The target is a carbonic anhydrase from the Parcubacteria group of bacteria. Its site spans an N-terminal loop, a central loop and neighbouring helices, with hydrophobic patches bordered by charged residues.

Target sequence: MKTEFKYKNVHSCEAVVLACIDFRFWKETIKFVEEELEIESYDFPKIPGAAKAINECQNEGDVPMKCIGVPCDLHHVARIVIVNHADCGAYGGSAEFKGDLEAEQRFHESELKKAKEKIIAKYPEKEVILAFAKLVDGGESIEFVRVI

Starting minibinder, 69 residues: GKVYDARELMERIKELVAEYEAKSSDPADAELVAEMFLSGMGQDDDDEDDIRLLLQQISQLEQLVAAAQ

Modelled complex:
């Protein structure tokens, strides 16, 4: 069935948001970006593992880096948001941490910081925001934690 | 406002992935792009997905295709 939306005929936006393809987190990530970060216009590339994909890039021409670079070069984004999430299949899921939720969070925070370093090497003038979507309330809810 | 059909947008995404696959000389890149854009397609057979997301995916694919050599 058809849905009606207004078309925005603009070629610049505030941010690029790189997150994982995992269907359990992308709508929640939209809510975090729009309501907590107060970003209303953004490119939203989704790549398996998010920070993992950036960290594994060898060249600026590799697809994960292009997903950041094209928004920077063509849409003039000022902010780059990178979001990892708990139980990420690209990292082998939460099982890799044997129930240690704090170890899982620390590992993903380290991965996000590595990705930031690769990004700022090319785009030192951009603001990079790092976040980890963690499971809380016994796995019933999602909380986004900003990583400094 | 412009009216969108999710099935038409999904077909456009499939077309763009195929175009990227034809332009890319690296099979690993083509496989990654397919995984990025096709992995969730068709999983909610009775519900429309967010049209905003599909439009963003099309824009991203168009840019990737344009940047492909």

All structures and outcomes here are computed predictions, not laboratory measurements. Each trial makes one or more swaps in the parent sequence, the best design so far. Target residues are labelled as such; all others belong to the binder.

## Trial 1: R52N

Problem: R52, in helix 3, lies against target F5, forms a salt bridge with target E34 and hydrogen-bonds to target Y42. How does R52N fare?

Solution: It ranks lower, with no reliable placement on the target. Asparagine is short and neutral, so it probably gives up contacts that this parent sequence depends on.

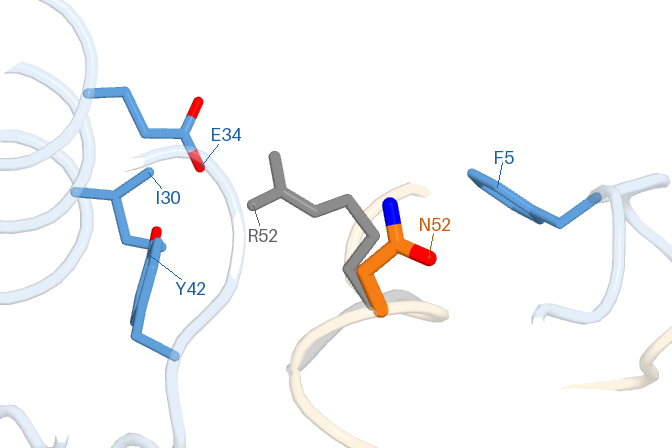
R52N overlaid on the parent's pose, with the old side chain gray, the new one orange and target F5, E34 and Y42 blue. These views use one predicted model apiece and draw its polar contacts as dashes; a bond that most other predictions lack is treated as absent in the text.

## Trial 2: Q60F

Problem: Q60, in helix 3, rests on target P45. What does Q60F do?

Solution: The variant ranks far higher and becomes the parent sequence. F60 contacts target D43, P45, C67, V70 and P71, suggesting that its ring fills a largely hydrophobic patch. Elsewhere, L32 reaches target I47 and D29 hydrogen-bonds to the backbone of target V63, while Q63 loses its bond to target H75.

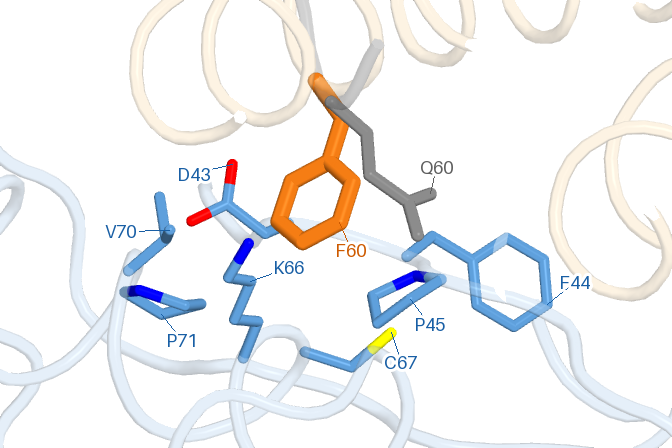
Q60F among target D43, P45, C67, V70 and P71.

## Trial 3: K2V+D46F

Problem: Loop residue K2 pairs backbones with target F5, while D46, in another loop, hydrogen-bonds to target M1 and T3. Where does K2V+D46F rank?

Solution: About level, so the parent sequence stays. V2 keeps the backbone bond, which needs no particular side chain. F46 only grazes target M1, implying that the aspartate's bonds add little.

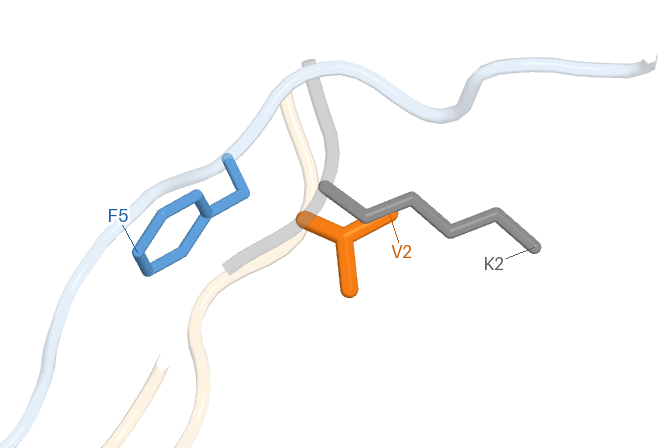
K2V beside target F5.

## Trial 4: D49E+L64R

Problem: In helix 3, D49 skims target W26 and K27, and L64 leans on target K66. What follows from D49E+L64R?

Solution: The pair ranks far lower, and its placement is uncertain. Arginine may be repelled by target K66, but neither swap is tested alone.

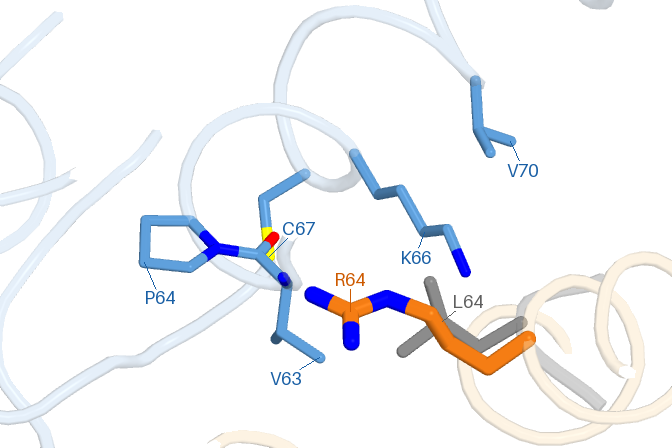
L64R overlaid on the parent's pose, near target K66, C67 and V70.

## Trial 5: L32Y

Problem: L32, in helix 2, nestles among target I47, P48, V63 and P64. How does L32Y compare?

Solution: It ranks far lower, without a dependable pose. Tyrosine's larger, polar-tipped ring probably fits this hydrophobic cluster less well than leucine.

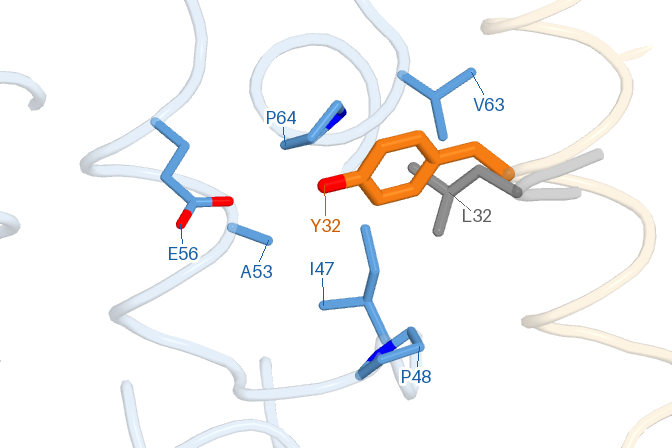
L32Y among target I47, P48, V63 and P64.

## Trial 6: G1R

Problem: G1, at the N-terminus, brushes target E4, F5 and K6. What is the effect of G1R?

Solution: The rank hardly moves, and the swap is dropped. R1 meets the same residues just as lightly, perhaps because a mobile chain end cannot hold its charge against target E4.

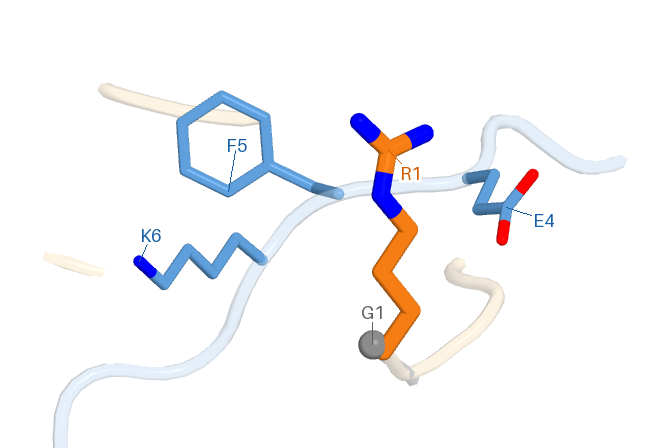
G1R near target E4, F5 and K6.

## Trial 7: D29L

Problem: D29, in helix 2, touches target V63 and hydrogen-bonds to its backbone, but sits near the like charge of target D62. How does D29L do?

Solution: This variant ranks far lower and has no convincing pose. Leucine removes the repulsion, but its side chain cannot hydrogen-bond, which is probably the greater loss.

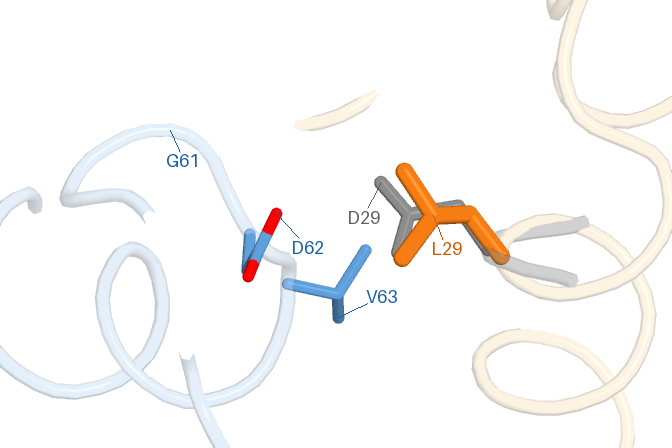
D29L beside target G61, D62 and V63.

## Trial 8: L32S+M36F

Problem: L32 occupies its hydrophobic cluster, and M36, one turn along, contacts target K46, I47 and V63. What comes of L32S+M36F?

Solution: The design ranks far lower and cannot be placed reliably. Serine may leave a gap and phenylalanine may crowd its neighbours, though their effects cannot be separated.

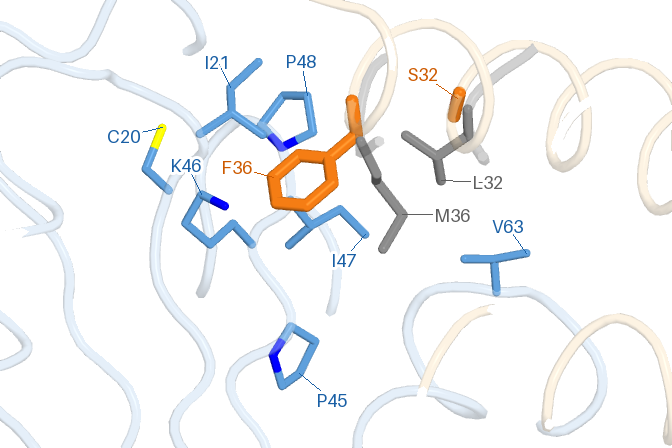
L32S+M36F overlaid on the parent's pose, with target K46, I47, P48 and V63.

## Trial 9: V3Q

Problem: V3, in the N-terminal loop, lies against target K2 and E4. Where does V3Q land?

Solution: It ranks about the same and is not kept. Q3 touches the same two residues, whose charged surroundings probably accept polar and nonpolar side chains alike.

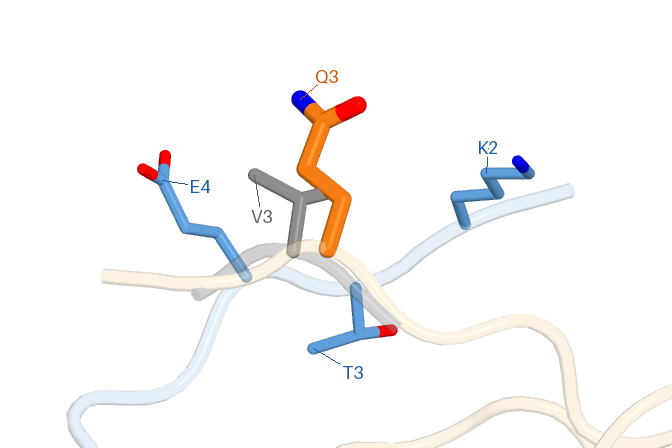
V3Q beside target K2, T3 and E4.

## Trial 10: K2E

Problem: K2 shares a backbone hydrogen bond with target F5. What does the charge reversal K2E do?

Solution: The result is a near tie, leaving the parent sequence in place. E2 retains the bond, and G1 gains a backbone bond to target E4. Position 2 seems to work through its main chain.

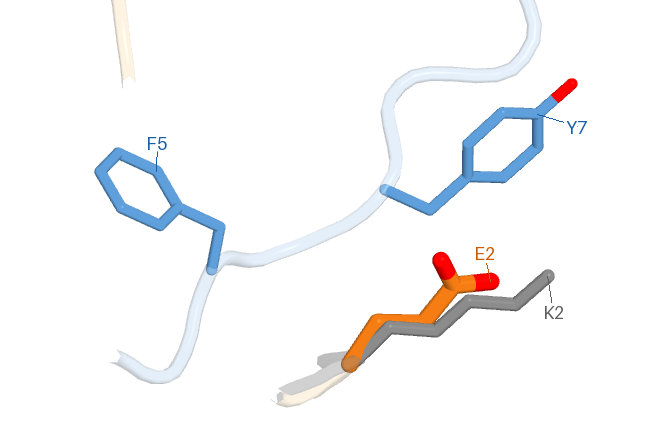
K2E near target F5 and Y7.

## Trial 11: V3S+L32G

Problem: V3 meets target K2 and E4, while L32 meets target I47, P48, V63 and P64. How does V3S+L32G fare?

Solution: It ranks far lower, with no trustworthy pose. L32G is the likelier cause, since glycine removes the side chain and tends to destabilize helices, whereas position 3 tolerates glutamine. Neither swap is isolated, however.

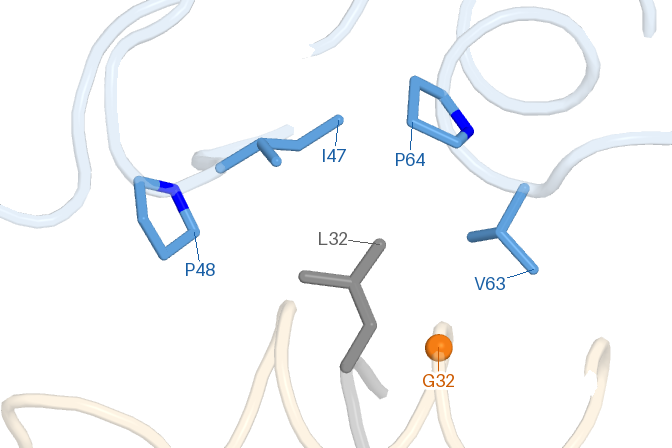
L32G among target I47, P48, V63 and P64.

## Trial 12: D47F

Problem: Loop residue D47 forms a salt bridge with target K27. What happens with D47F?

Solution: The rank is essentially unchanged, so D47 stays. F47 settles against target M1, and D46 loses its backbone bond to target T3. The new packing may offset the losses, or these contacts may all matter little.

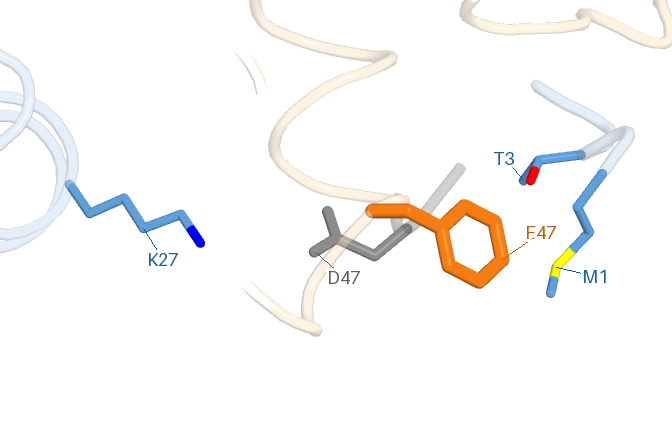
D47F with target M1, T3 and K27.

## Trial 13: D5E+E48P

Problem: Loop residue D5 touches target K2, and E48, at the start of helix 3, touches target T3 and F5. Where does D5E+E48P rank?

Solution: Higher, and both swaps enter the parent sequence. E5 forms a salt bridge with target K2, while binder P48 still touches target T3. Y4 and D46 lose backbone bonds to target T3, and R52 leaves target F5. Glutamate's longer reach or proline's stiffening of the helix start could explain the gain.

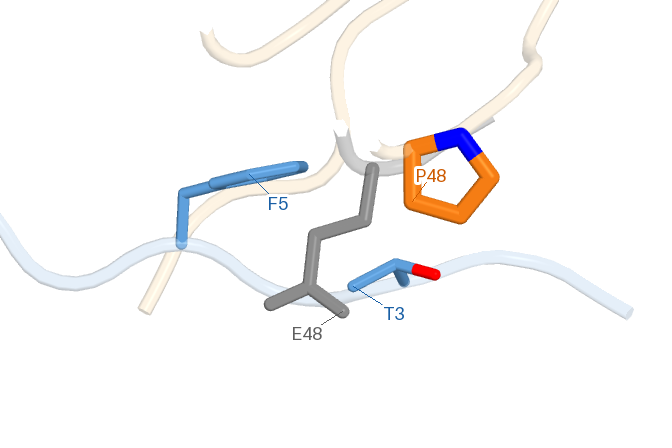
E48P beside target T3 and F5.

## Trial 14: L55W+Q57F

Problem: In helix 3, L55 rests on target F5 and Q57 hydrogen-bonds to the backbone of target F44. What does L55W+Q57F bring?

Solution: The pair ranks far lower, its pose unresolved. Phenylalanine cannot replace glutamine's hydrogen bond, and either ring may be too bulky here.

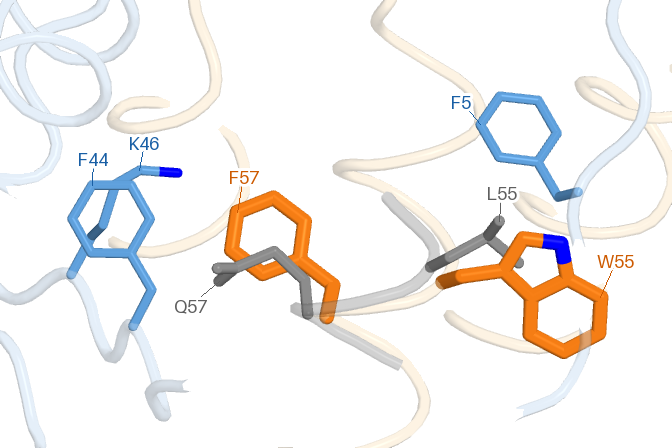
L55W+Q57F overlaid on the parent's pose, with target F5, F44 and K46.

## Trial 15: M36N

Problem: M36, in helix 2, lies across target K46, I47 and V63. How does M36N compare?

Solution: It ranks far lower, and no reliable complex emerges. Short, polar asparagine probably cannot cover the nonpolar surface that flexible methionine reaches.

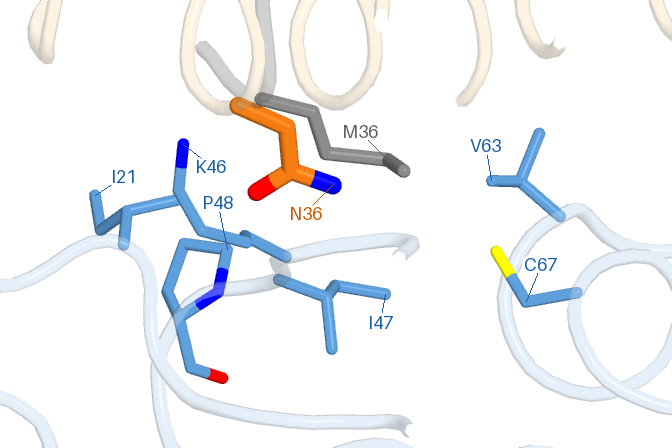
M36N overlaid on the parent's pose, near target K46, I47 and V63.

## Trial 16: D50A+R52N

Problem: In helix 3, D50 touches target W26 and R52 retains its salt bridge with target E34. What does D50A+R52N do?

Solution: It ranks roughly level and is set aside. A50 grazes target W26, and N52 lies against target F5. Unlike in trial 1, the design tolerates R52N, perhaps because other contacts now carry the interface or because D50A compensates.

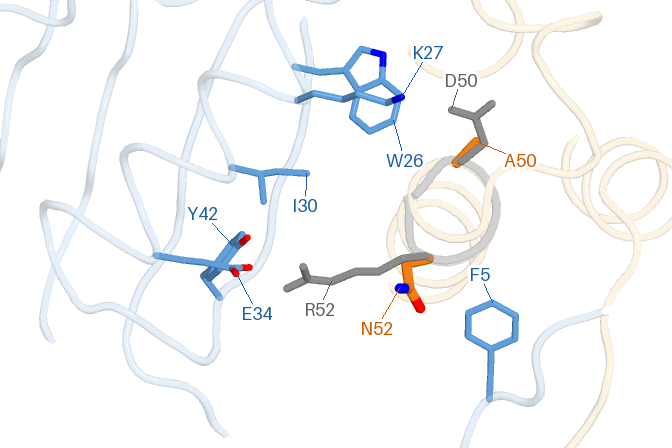
D50A+R52N with target F5, W26 and E34.

## Trial 17: Y20Q+L32Y

Problem: Y20, in helix 1, brushes target V63 and K66, while L32 contacts target I47, P48, V63 and P64. How does Y20Q+L32Y do?

Solution: This combination ranks far lower. Q20 makes no lasting contact, whereas Y32 keeps leucine's partners and adds target A53. These contacts do not explain the drop, though trial 5 points to tyrosine.

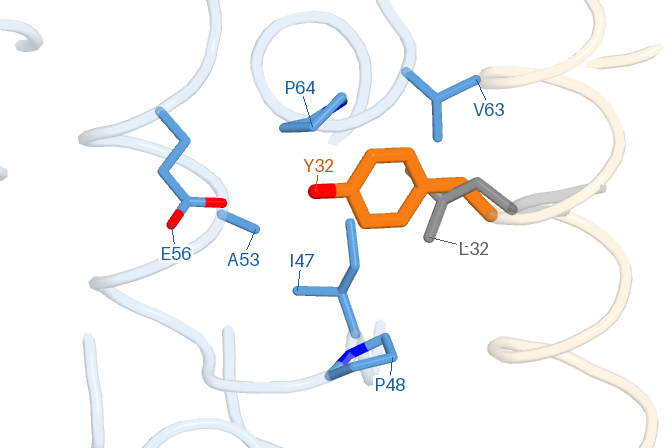
L32Y among target I47, A53, V63 and P64.

## Trial 18: D26E+A68E

Problem: Loop residue D26 sits near the like charge of target D62, and A68, by the C-terminus, skims target K66. What comes of D26E+A68E?

Solution: The rank holds about steady, and neither swap is kept. E26 has no consistent contact, and E68 forms a salt bridge with target K66. Any benefit may be cancelled as D29 loses its bond to target V63 and M36 leaves target K46.

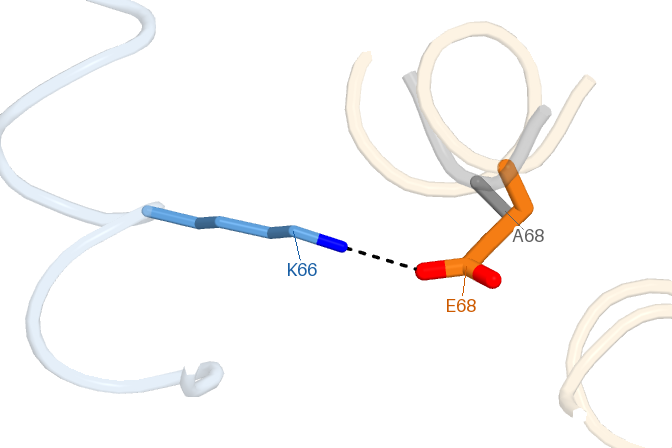
A68E beside target K66.

## Trial 19: D29Q+D50S

Problem: D29 hydrogen-bonds to the backbone of target V63 beside target D62, and D50 rests on target W26. Where does D29Q+D50S land?

Solution: It ranks higher and becomes the parent sequence. Q29 keeps the bond and touches both neighbours without the negative charge, while S50 only brushes target W26. Relief of repulsion is a plausible reason, although D50S may contribute.

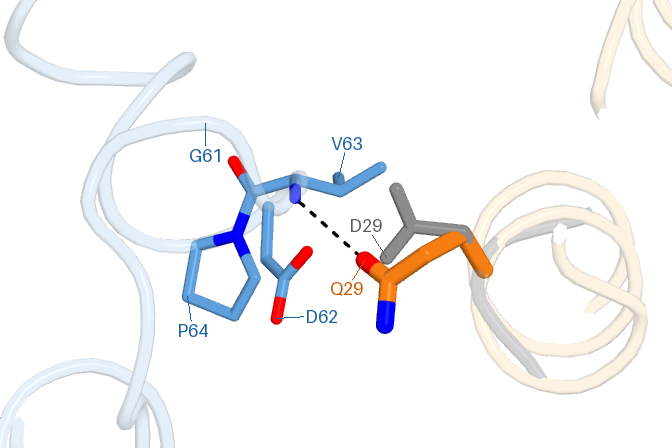
D29Q beside target D62, V63 and P64.

## What the target wants

The best design carries D5E+D29Q+E48P+D50S+Q60F and ranks far higher than the start, with a confidently predicted interface.

Final sequence: GKVYEARELMERIKELVAEYEAKSSDPAQAELVAEMFLSGMGQDDDDPDSIRLLLQQISFLEQLVAAAQ

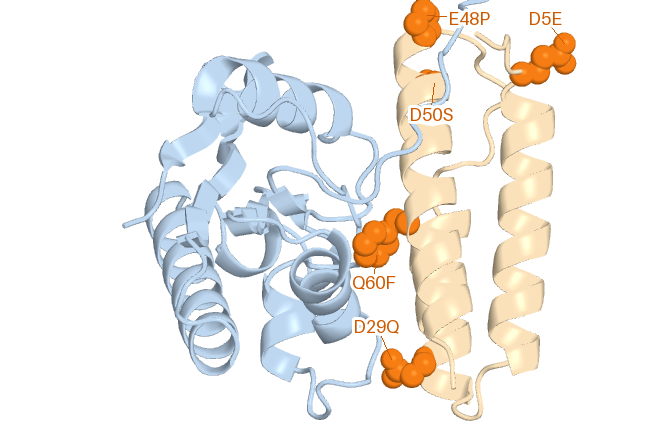
The final complex, with the target pale blue, the binder pale orange and side chains that differ from the start as orange spheres.

The predictions favor a hydrophobic centre: phenylalanine at 60 against target P45, C67 and P71, with leucine at 32 and methionine at 36 against target I47 and V63. Around it, they favor side chains that hydrogen-bond to the target's backbone, as Q29 and Q57 do. E5 and binder P48 are favored together, as are Q29 and S50. Positions 1 to 3, 46 and 47 appear tolerant, while the value of R52 depends on context.

The predictions argue against tyrosine at 32, leucine at 29 and asparagine at 36. Paired swaps also caution, less directly, against very small residues at 32, aromatic rings at 36, 55 and 57, and a positive charge at 64 beside target K66.